# Reshaping a minibinder's interface with a Priestia DUF2513 protein

The target is a DUF2513 domain-containing protein from Priestia.

Target sequence: MERNMDLIREILIYVKDEADDLHAFTIDMEEYEENSIEYNTRLLGKEGYLEGRFNGDRCTVHALTWKGHDFLDNAMNNNIWNKTKQIVKEKGGSVSFAILTDLVKQVALSHFNIK

Starting minibinder: HLMEGLSPEQRDRMQNFLKWLLLVLVDIFVEMHEEGEITDEELIENLRNVFMVFAAHGVEFDQFLYEMIRQRLESSGEVSPEMIEEILRLAREQ

A model of the two together, with the target as the first chain:
Amino acid sequence: MERNMDLIREILIYVKDEADDLHAFTIDMEEYEENSIEYNTRLLGKEGYLEGRFNGDRCTVHALTWKGHDFLDNAMNNNIWNKTKQIVKEKGGSVSFAILTDLVKQVALSHFNIK
Amino acid sequence: HLMEGLSPEQRDRMQNFLKWLLLVLVDIFVEMHEEGEITDEELIENLRNVFMVFAAHGVEFDQFLYEMIRQRLESSGEVSPEMIEEILRLAREQ
Repeated sequence: MERNMDLIREILIYVKDEADDLHAFTIDMEEYEENSIEYNTRLLGKEGYLEGRFNGDRCTVHALTWKGHDFLDNAMNNNIWNKTKQIVKEKGGSVSFAILTDLVKQVALSHFNIK
Repeated sequence: HLMEGLSPEQRDRMQNFLKWLLLVLVDIFVEMHEEGEITDEELIENLRNVFMVFAAHGVEFDQFLYEMIRQRLESSGEVSPEMIEEILRLAREQ
């Protein structure tokens, strides 16, 4: 399980689930520290993943941007994570530039159905 | 050259995907390092290669990517502050 990706993924899921076209809201998840939630919400907002207000003491959010939705779709893809980990482990944890180049190309082309 | 010939929308989607995949690889190598499967030197070298390969494919190393890499390294109890700054310097060189 990815450590910091879990919080980012959970923030994106929270926003997707709470969005209603009418209201801005704050993010409150008991599983995570408030300072960590606030910091990562602000980062996501300032980097274009969330729509909301991110310059004040408390972030408020009302929606995922298109970029946020697309990133969440990627973050929910456990098959690529598992396959990538298997390949790295088969190479003994030392992956050359050439091996990484081929892996990234293969995974990206397969994901986007580019032949 | 994964960005070559892509429309603006396709390039944005590829950027999002490749940034995510980069972070997946960071997590995998950090996990292997925590488990004792690779050394400090091997962690640094593997991540150097990751950054170089993704930059060669056209990934933009923006503040989001830099901060996600930092947080993943800081969450590990096995990566010293000195190692974190060296790895982040390698990411910045892209």

All structures and changes in binding described here are computed predictions, not laboratory measurements.

## Polar side chains on the binder's first and second helices

The first variant carries H57N, and the calculation favors it over the starting design. His57, on the binder's second helix, rests against the target's Val104, whereas the smaller asparagine only grazes the target's Lys105. A bulky, polar ring may fit awkwardly beside the valine, although the contacts alone do not explain the gain. This variant becomes the incumbent, the design on which further swaps are made.

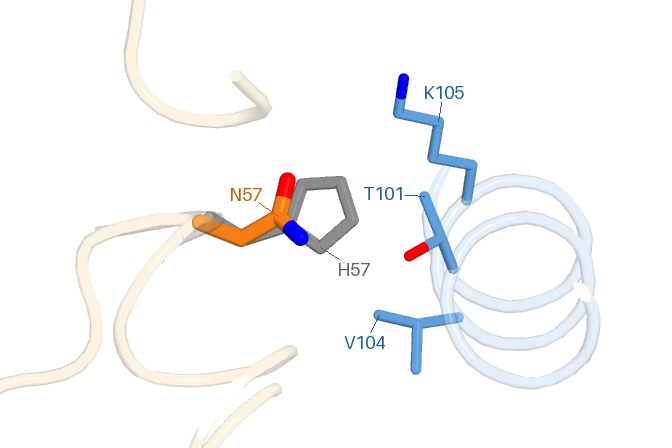
H57N near the target's Thr101, Val104 and Lys105, with the old side chain in gray, the new one in orange and target residues in blue. These views use one predicted model apiece and draw its polar contacts as dashes; only those that persist from model to model count as bonds in the text.

N16H, on the binder's first helix, is computed to be unfavorable. Asn16 hydrogen-bonds to the target's Asp70 and the backbone of Lys67, and lies against its Phe71. Histidine instead meets the target's Glu47, Tyr49 and Lys67, with a hydrogen bond to the tyrosine. The new partners apparently do not make up for those the compact amide reaches, and Asn16 stays.

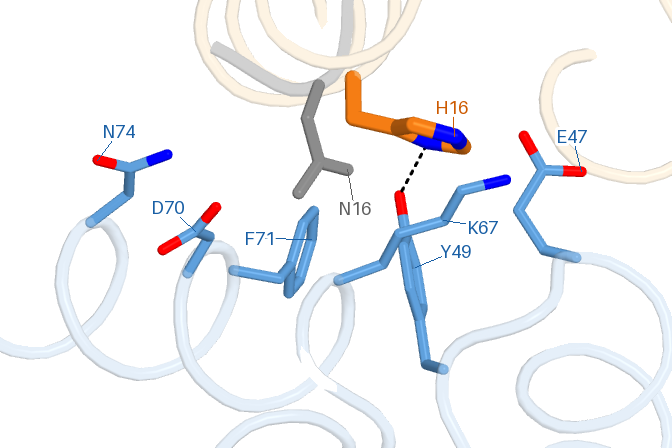
N16H among the target's Glu47, Tyr49, Lys67, Asp70 and Phe71.

## The third helix and the target's N-terminal region

With R72Y, on the binder's third helix, the calculation sees little difference. In the incumbent, Arg72 touches the target's Met5; tyrosine keeps that contact and also reaches the neighboring Asn4. The positive charge therefore seems dispensable, and the added contact brings no evident benefit. The swap is not carried forward.

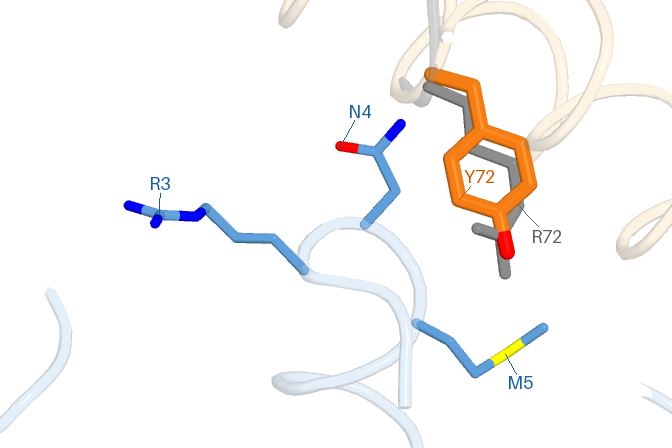
R72Y beside the target's Arg3, Asn4 and Met5.

One position earlier, Q71H is disfavored. The binder's Gln71 hydrogen-bonds to both Asn4 and Asn40 of the target. Histidine keeps the bond to Asn4 and leans on the target's Tyr39, but loses Asn40. The binder's Glu67 also stops resting against Tyr39, while its distant Asn49 gains contact with the target's Phe97. A flexible amide can probably bridge the asparagines in a way that a rigid ring cannot.

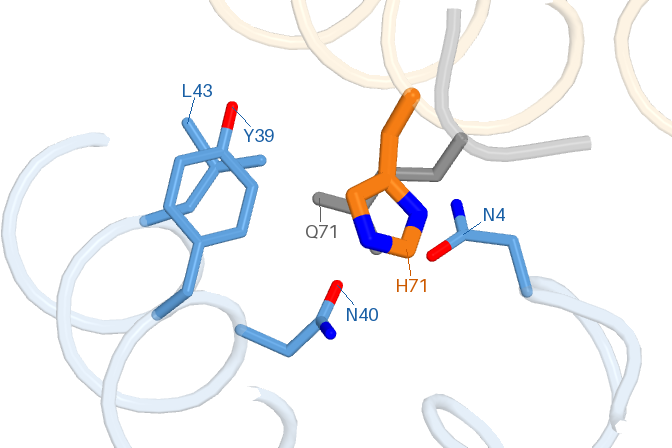
Q71H with the target's Asn4, Tyr39, Asn40 and Leu43.

The E67L variant is computed to be about level with the incumbent. The binder's Glu67 hydrogen-bonds to the target's Tyr39 and lies against both that ring and Leu43, while leucine retains only Leu43. Elsewhere, the binder's Met68 gains a backbone hydrogen bond with the target's Asn4 and a contact with Leu43, and the binder's Asn49 meets the target's Phe97. Gains and losses may cancel, and the incumbent keeps its glutamate.

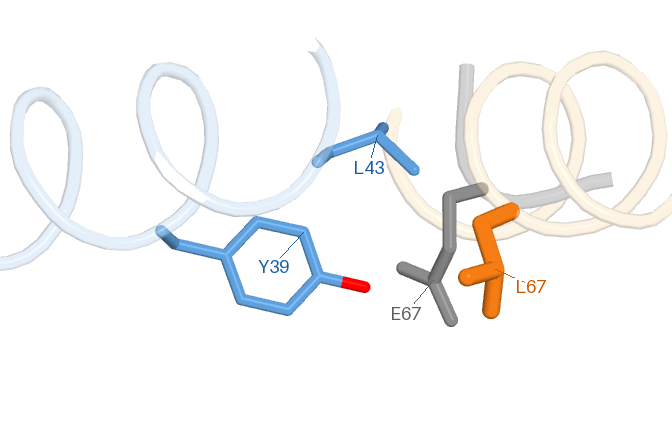
E67L next to the target's Tyr39 and Leu43.

Back at binder position 71, the calculation disfavors Q71S. Serine still hydrogen-bonds to the target's Asn4, but the short side chain no longer reaches Asn40, and the binder's Glu67 again loses its close fit against the target's Tyr39. Histidine and serine differ greatly in size yet share these losses, which suggests that glutamine's particular reach and hydrogen-bonding geometry matter.

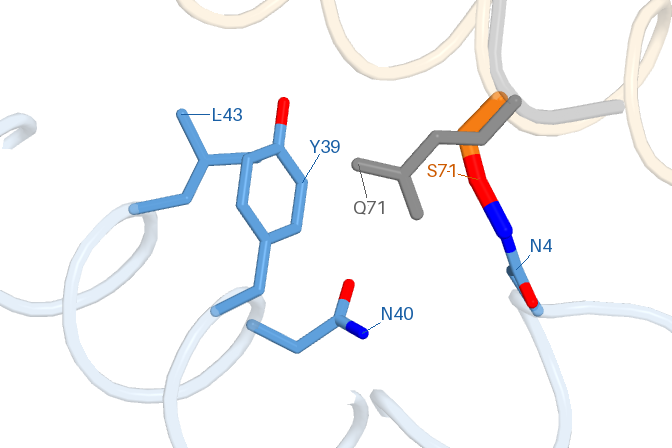
Q71S with the target's Asn4, Tyr39, Asn40 and Leu43.

F64L, also on the third helix, comes out as unfavorable. The binder's Phe64 sits in a patch formed by the target's Leu43, Glu47, Tyr49 and Phe71. Leucine loses Phe71 while keeping the rest, and the hydrogen bond from the binder's Glu67 to the target's Tyr39 disappears. Leucine is also hydrophobic, so the likely shortfall is the length and flat face of the aromatic ring.

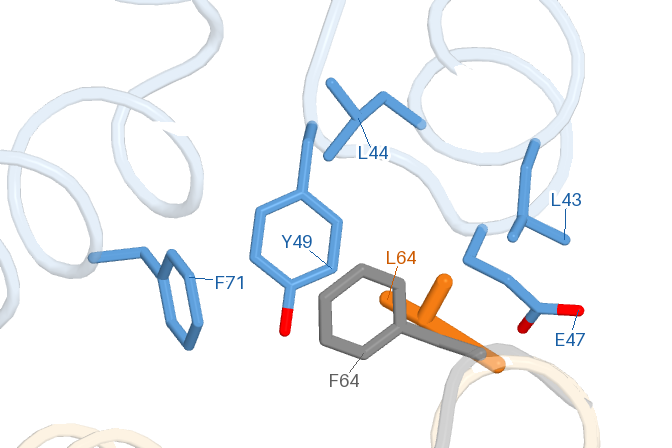
F64L against the target's Leu43, Glu47, Tyr49 and Phe71.

## Along the face of the first helix

N16E is disfavored by the calculation. Glutamate hydrogen-bonds to the target's Tyr49 and lies alongside its Lys67, giving up asparagine's bonds to Asp70 and the Lys67 backbone, as well as the contact with Phe71. A carboxylate cannot donate hydrogen bonds as an amide does, and Asp70 may repel it. Histidine loses the same partners without being negative, however, so the missing amide interactions are the simpler explanation.

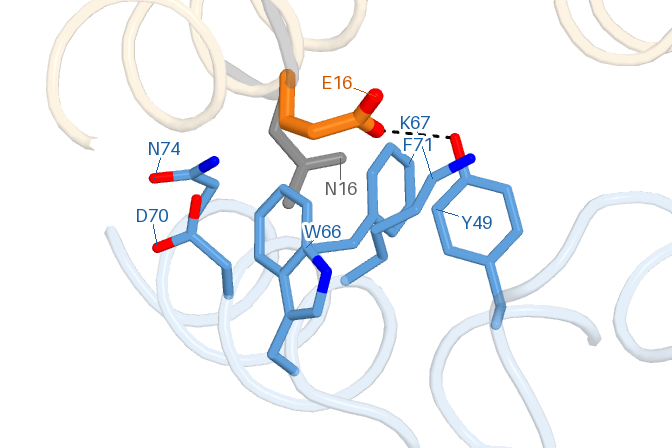
N16E among the target's Tyr49, Lys67, Asp70 and Phe71.

The next swap, L23A, is computed to be unfavorable. The binder's Leu23 covers the target's Met5, whereas alanine makes no lasting contact with the target. The binder's Met68 also shifts, leaving the target's Ile8 for Phe71. Trimming leucine to a methyl group probably opens a hydrophobic gap that this rearrangement cannot fill.

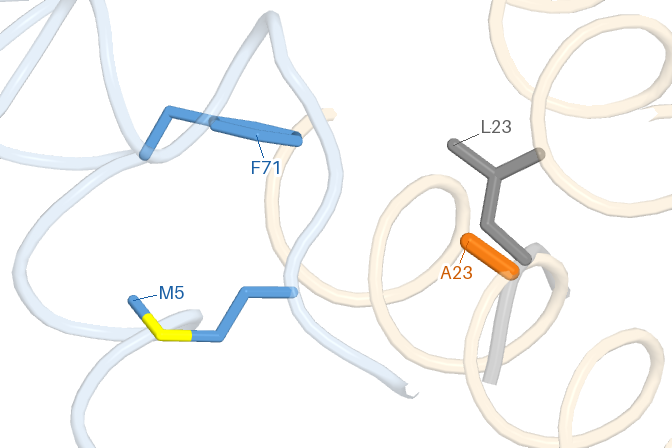
L23A near the target's Met5 and Phe71.

At the adjacent position, the calculation disfavors V24T. The binder's Val24 nestles against the target's Trp81 and Thr84, and threonine holds on to Trp81 alone. The side chains have nearly the same shape, but threonine replaces a methyl group with a hydroxyl. Burying a hydroxyl without a hydrogen-bond partner is generally costly, which may be the problem here.

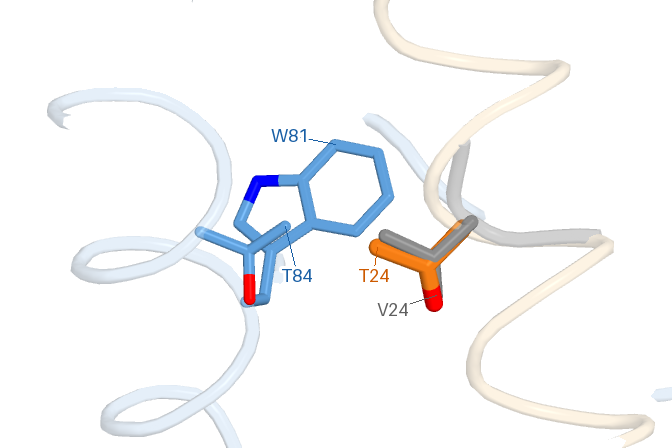
V24T beside the target's Trp81 and Thr84.

M14N is unfavorable in the calculation. The binder's Met14 stretches across Ala108 and Phe112 on the target's C-terminal helix, while asparagine reaches only Phe112. The binder's Arg13 also loses touch with that phenylalanine, and its Val53 with the target's Thr101. A short, polar amide seems poorly suited to this nonpolar surface. The incumbent still carries only H57N.

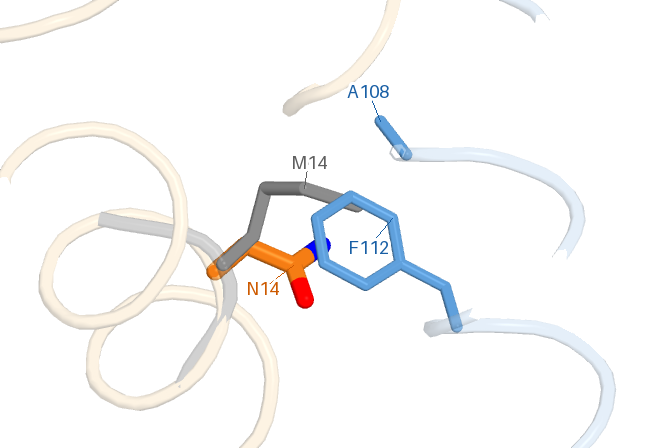
M14N with the target's Ala108 and Phe112.

## Hydrophobic side chains on the second and third helices

The calculation disfavors M68F, on the binder's third helix. Met68 contacts the target's Ile8, and phenylalanine touches both Ile8 and Met5. Meanwhile, the binder's Trp20 loses contact with the target's Ile80. The rigid ring may disturb its neighbors where flexible methionine adapts to them, so a local gain in contact need not help the interface as a whole.

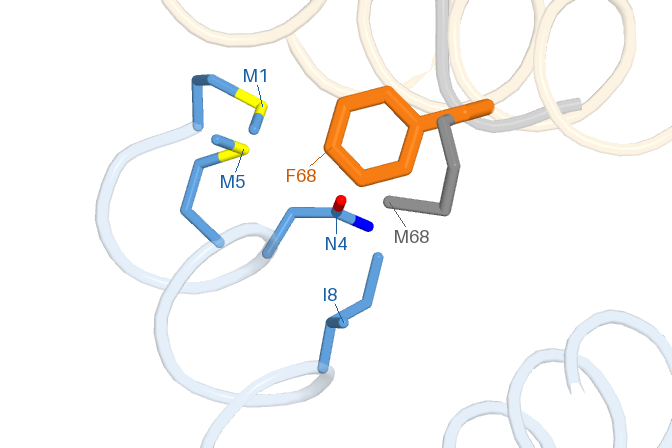
M68F near the target's Asn4, Met5 and Ile8.

A turn away, F64M is computed to be unfavorable. Like leucine, methionine keeps the target's Leu43, Glu47 and Tyr49 but misses Phe71. The binder's Met68 now reaches Phe71 and its Gln63 touches Leu43, but these additions do not appear to replace what the ring provides.

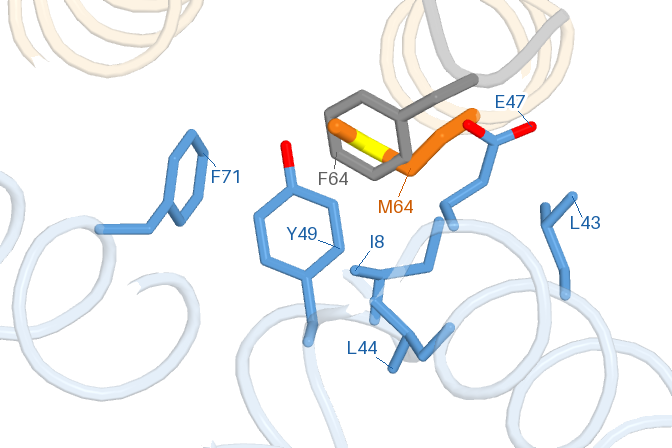
F64M against the target's Leu43, Glu47, Tyr49 and Phe71.

On the second helix, F54L is neither favored nor disfavored. The binder's Phe54 contacts the target's Val104, and leucine does the same. In contrast to position 64, the smaller side chain preserves the ring's contact with the target, so a nonpolar group of moderate size seems sufficient. The incumbent retains Phe54.

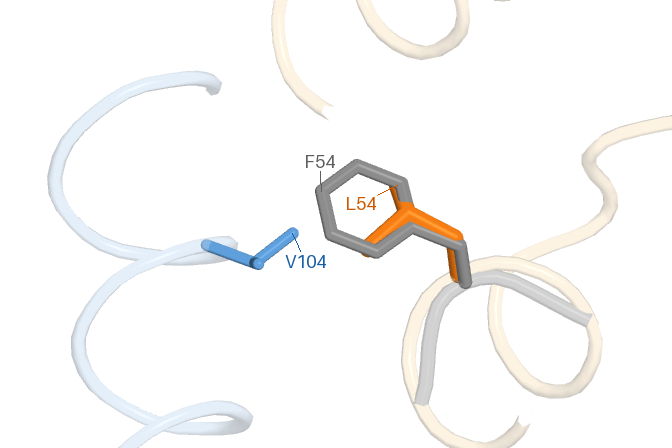
F54L beside the target's Val104.

The F64I variant is disfavored. Isoleucine touches the target's Leu43 and Glu47 but loses both Tyr49 and Phe71, perhaps because it is shorter and branches close to the backbone. Leucine, methionine and isoleucine all miss Phe71, supporting the inference that binder position 64 needs phenylalanine's ring to span this patch.

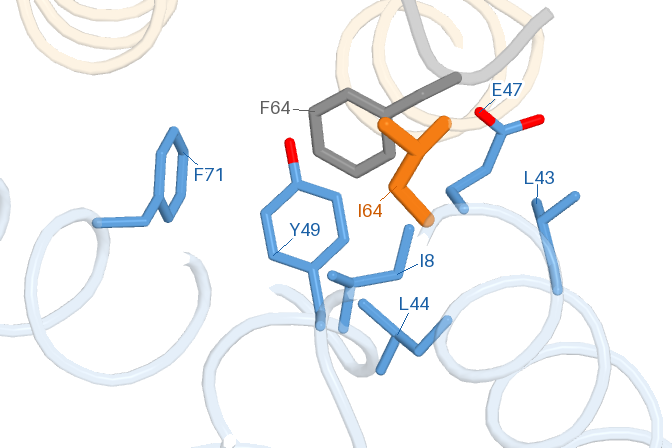
F64I against the target's Leu43, Glu47, Tyr49 and Phe71.

V53A, on the second helix, is computed to be favorable. The binder's Val53 touches the target's Phe97, Leu100, Thr101 and Val104, and alanine keeps all but Val104. New contacts form around it: the binder's Asn49 meets the target's Ser96 and Phe97, and the binder's Ala56 also settles against Phe97. The smaller side chain plausibly lets the helix sit closer to the target. The swap joins H57N in the incumbent.

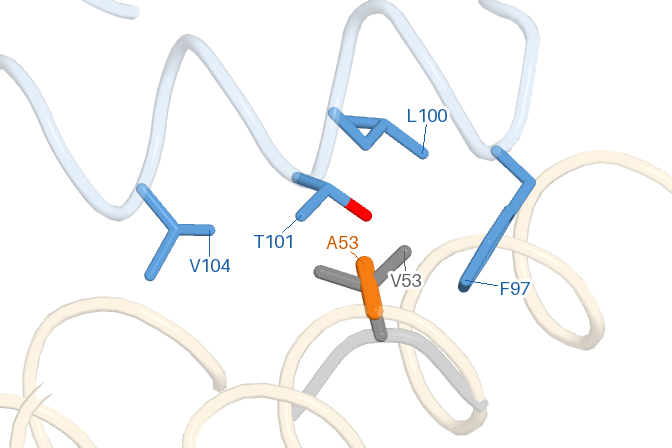
V53A among the target's Phe97, Leu100, Thr101 and Val104.

## The interface as a whole

The best design overall is H57N/V53A. The calculation favors it over the starting design by a large margin, and its interface is predicted with confidence.

Final sequence: HLMEGLSPEQRDRMQNFLKWLLLVLVDIFVEMHEEGEITDEELIENLRNVFMAFAANGVEFDQFLYEMIRQRLESSGEVSPEMIEEILRLAREQ

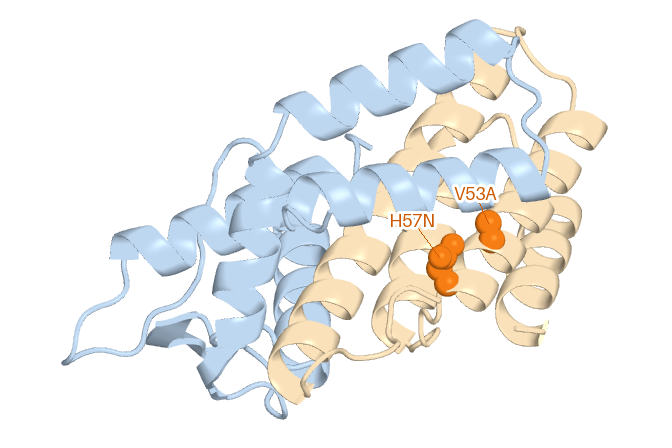
The final complex, with the target in pale blue, the binder in pale orange and the side chains changed by H57N/V53A as orange spheres.

The predictions favor a binder with a long hydrophobic face on its first helix. Met14 covers the target's Ala108 and Phe112, Leu23 its Met5, and Val24 its Trp81 and Thr84; the smaller or more polar replacements tried at these positions are disfavored. The binder's Phe17, Trp20, Leu21, Leu25, Ile28 and Phe29 extend this face, while its Asp27, Glu31, Glu35 and Glu37 form salt bridges with the target's Arg3, Lys85 and Lys89. These positions are not varied, so their importance rests on the modelled structure alone.

Elsewhere, the preferences are for specific shapes. The calculation favors asparagine at binder position 16, facing the target's Asp70 and Lys67 backbone, and glutamine at 71, between the target's Asn4 and Asn40. It prefers phenylalanine to aliphatic side chains at binder position 64, but methionine to phenylalanine at 68. Binder positions 54 and 67 tolerate leucine, and 72 tolerates tyrosine, without a clear gain.

The predicted improvements come from smaller side chains on the second helix, alanine at 53 and asparagine at 57, facing the target helix that bears Phe97 and Val104. For this target, the predictions favor keeping those positions compact, while avoiding swaps that thin the first helix's hydrophobic face, remove the ring at 64, add a ring at 68 or replace the amides at 16 and 71.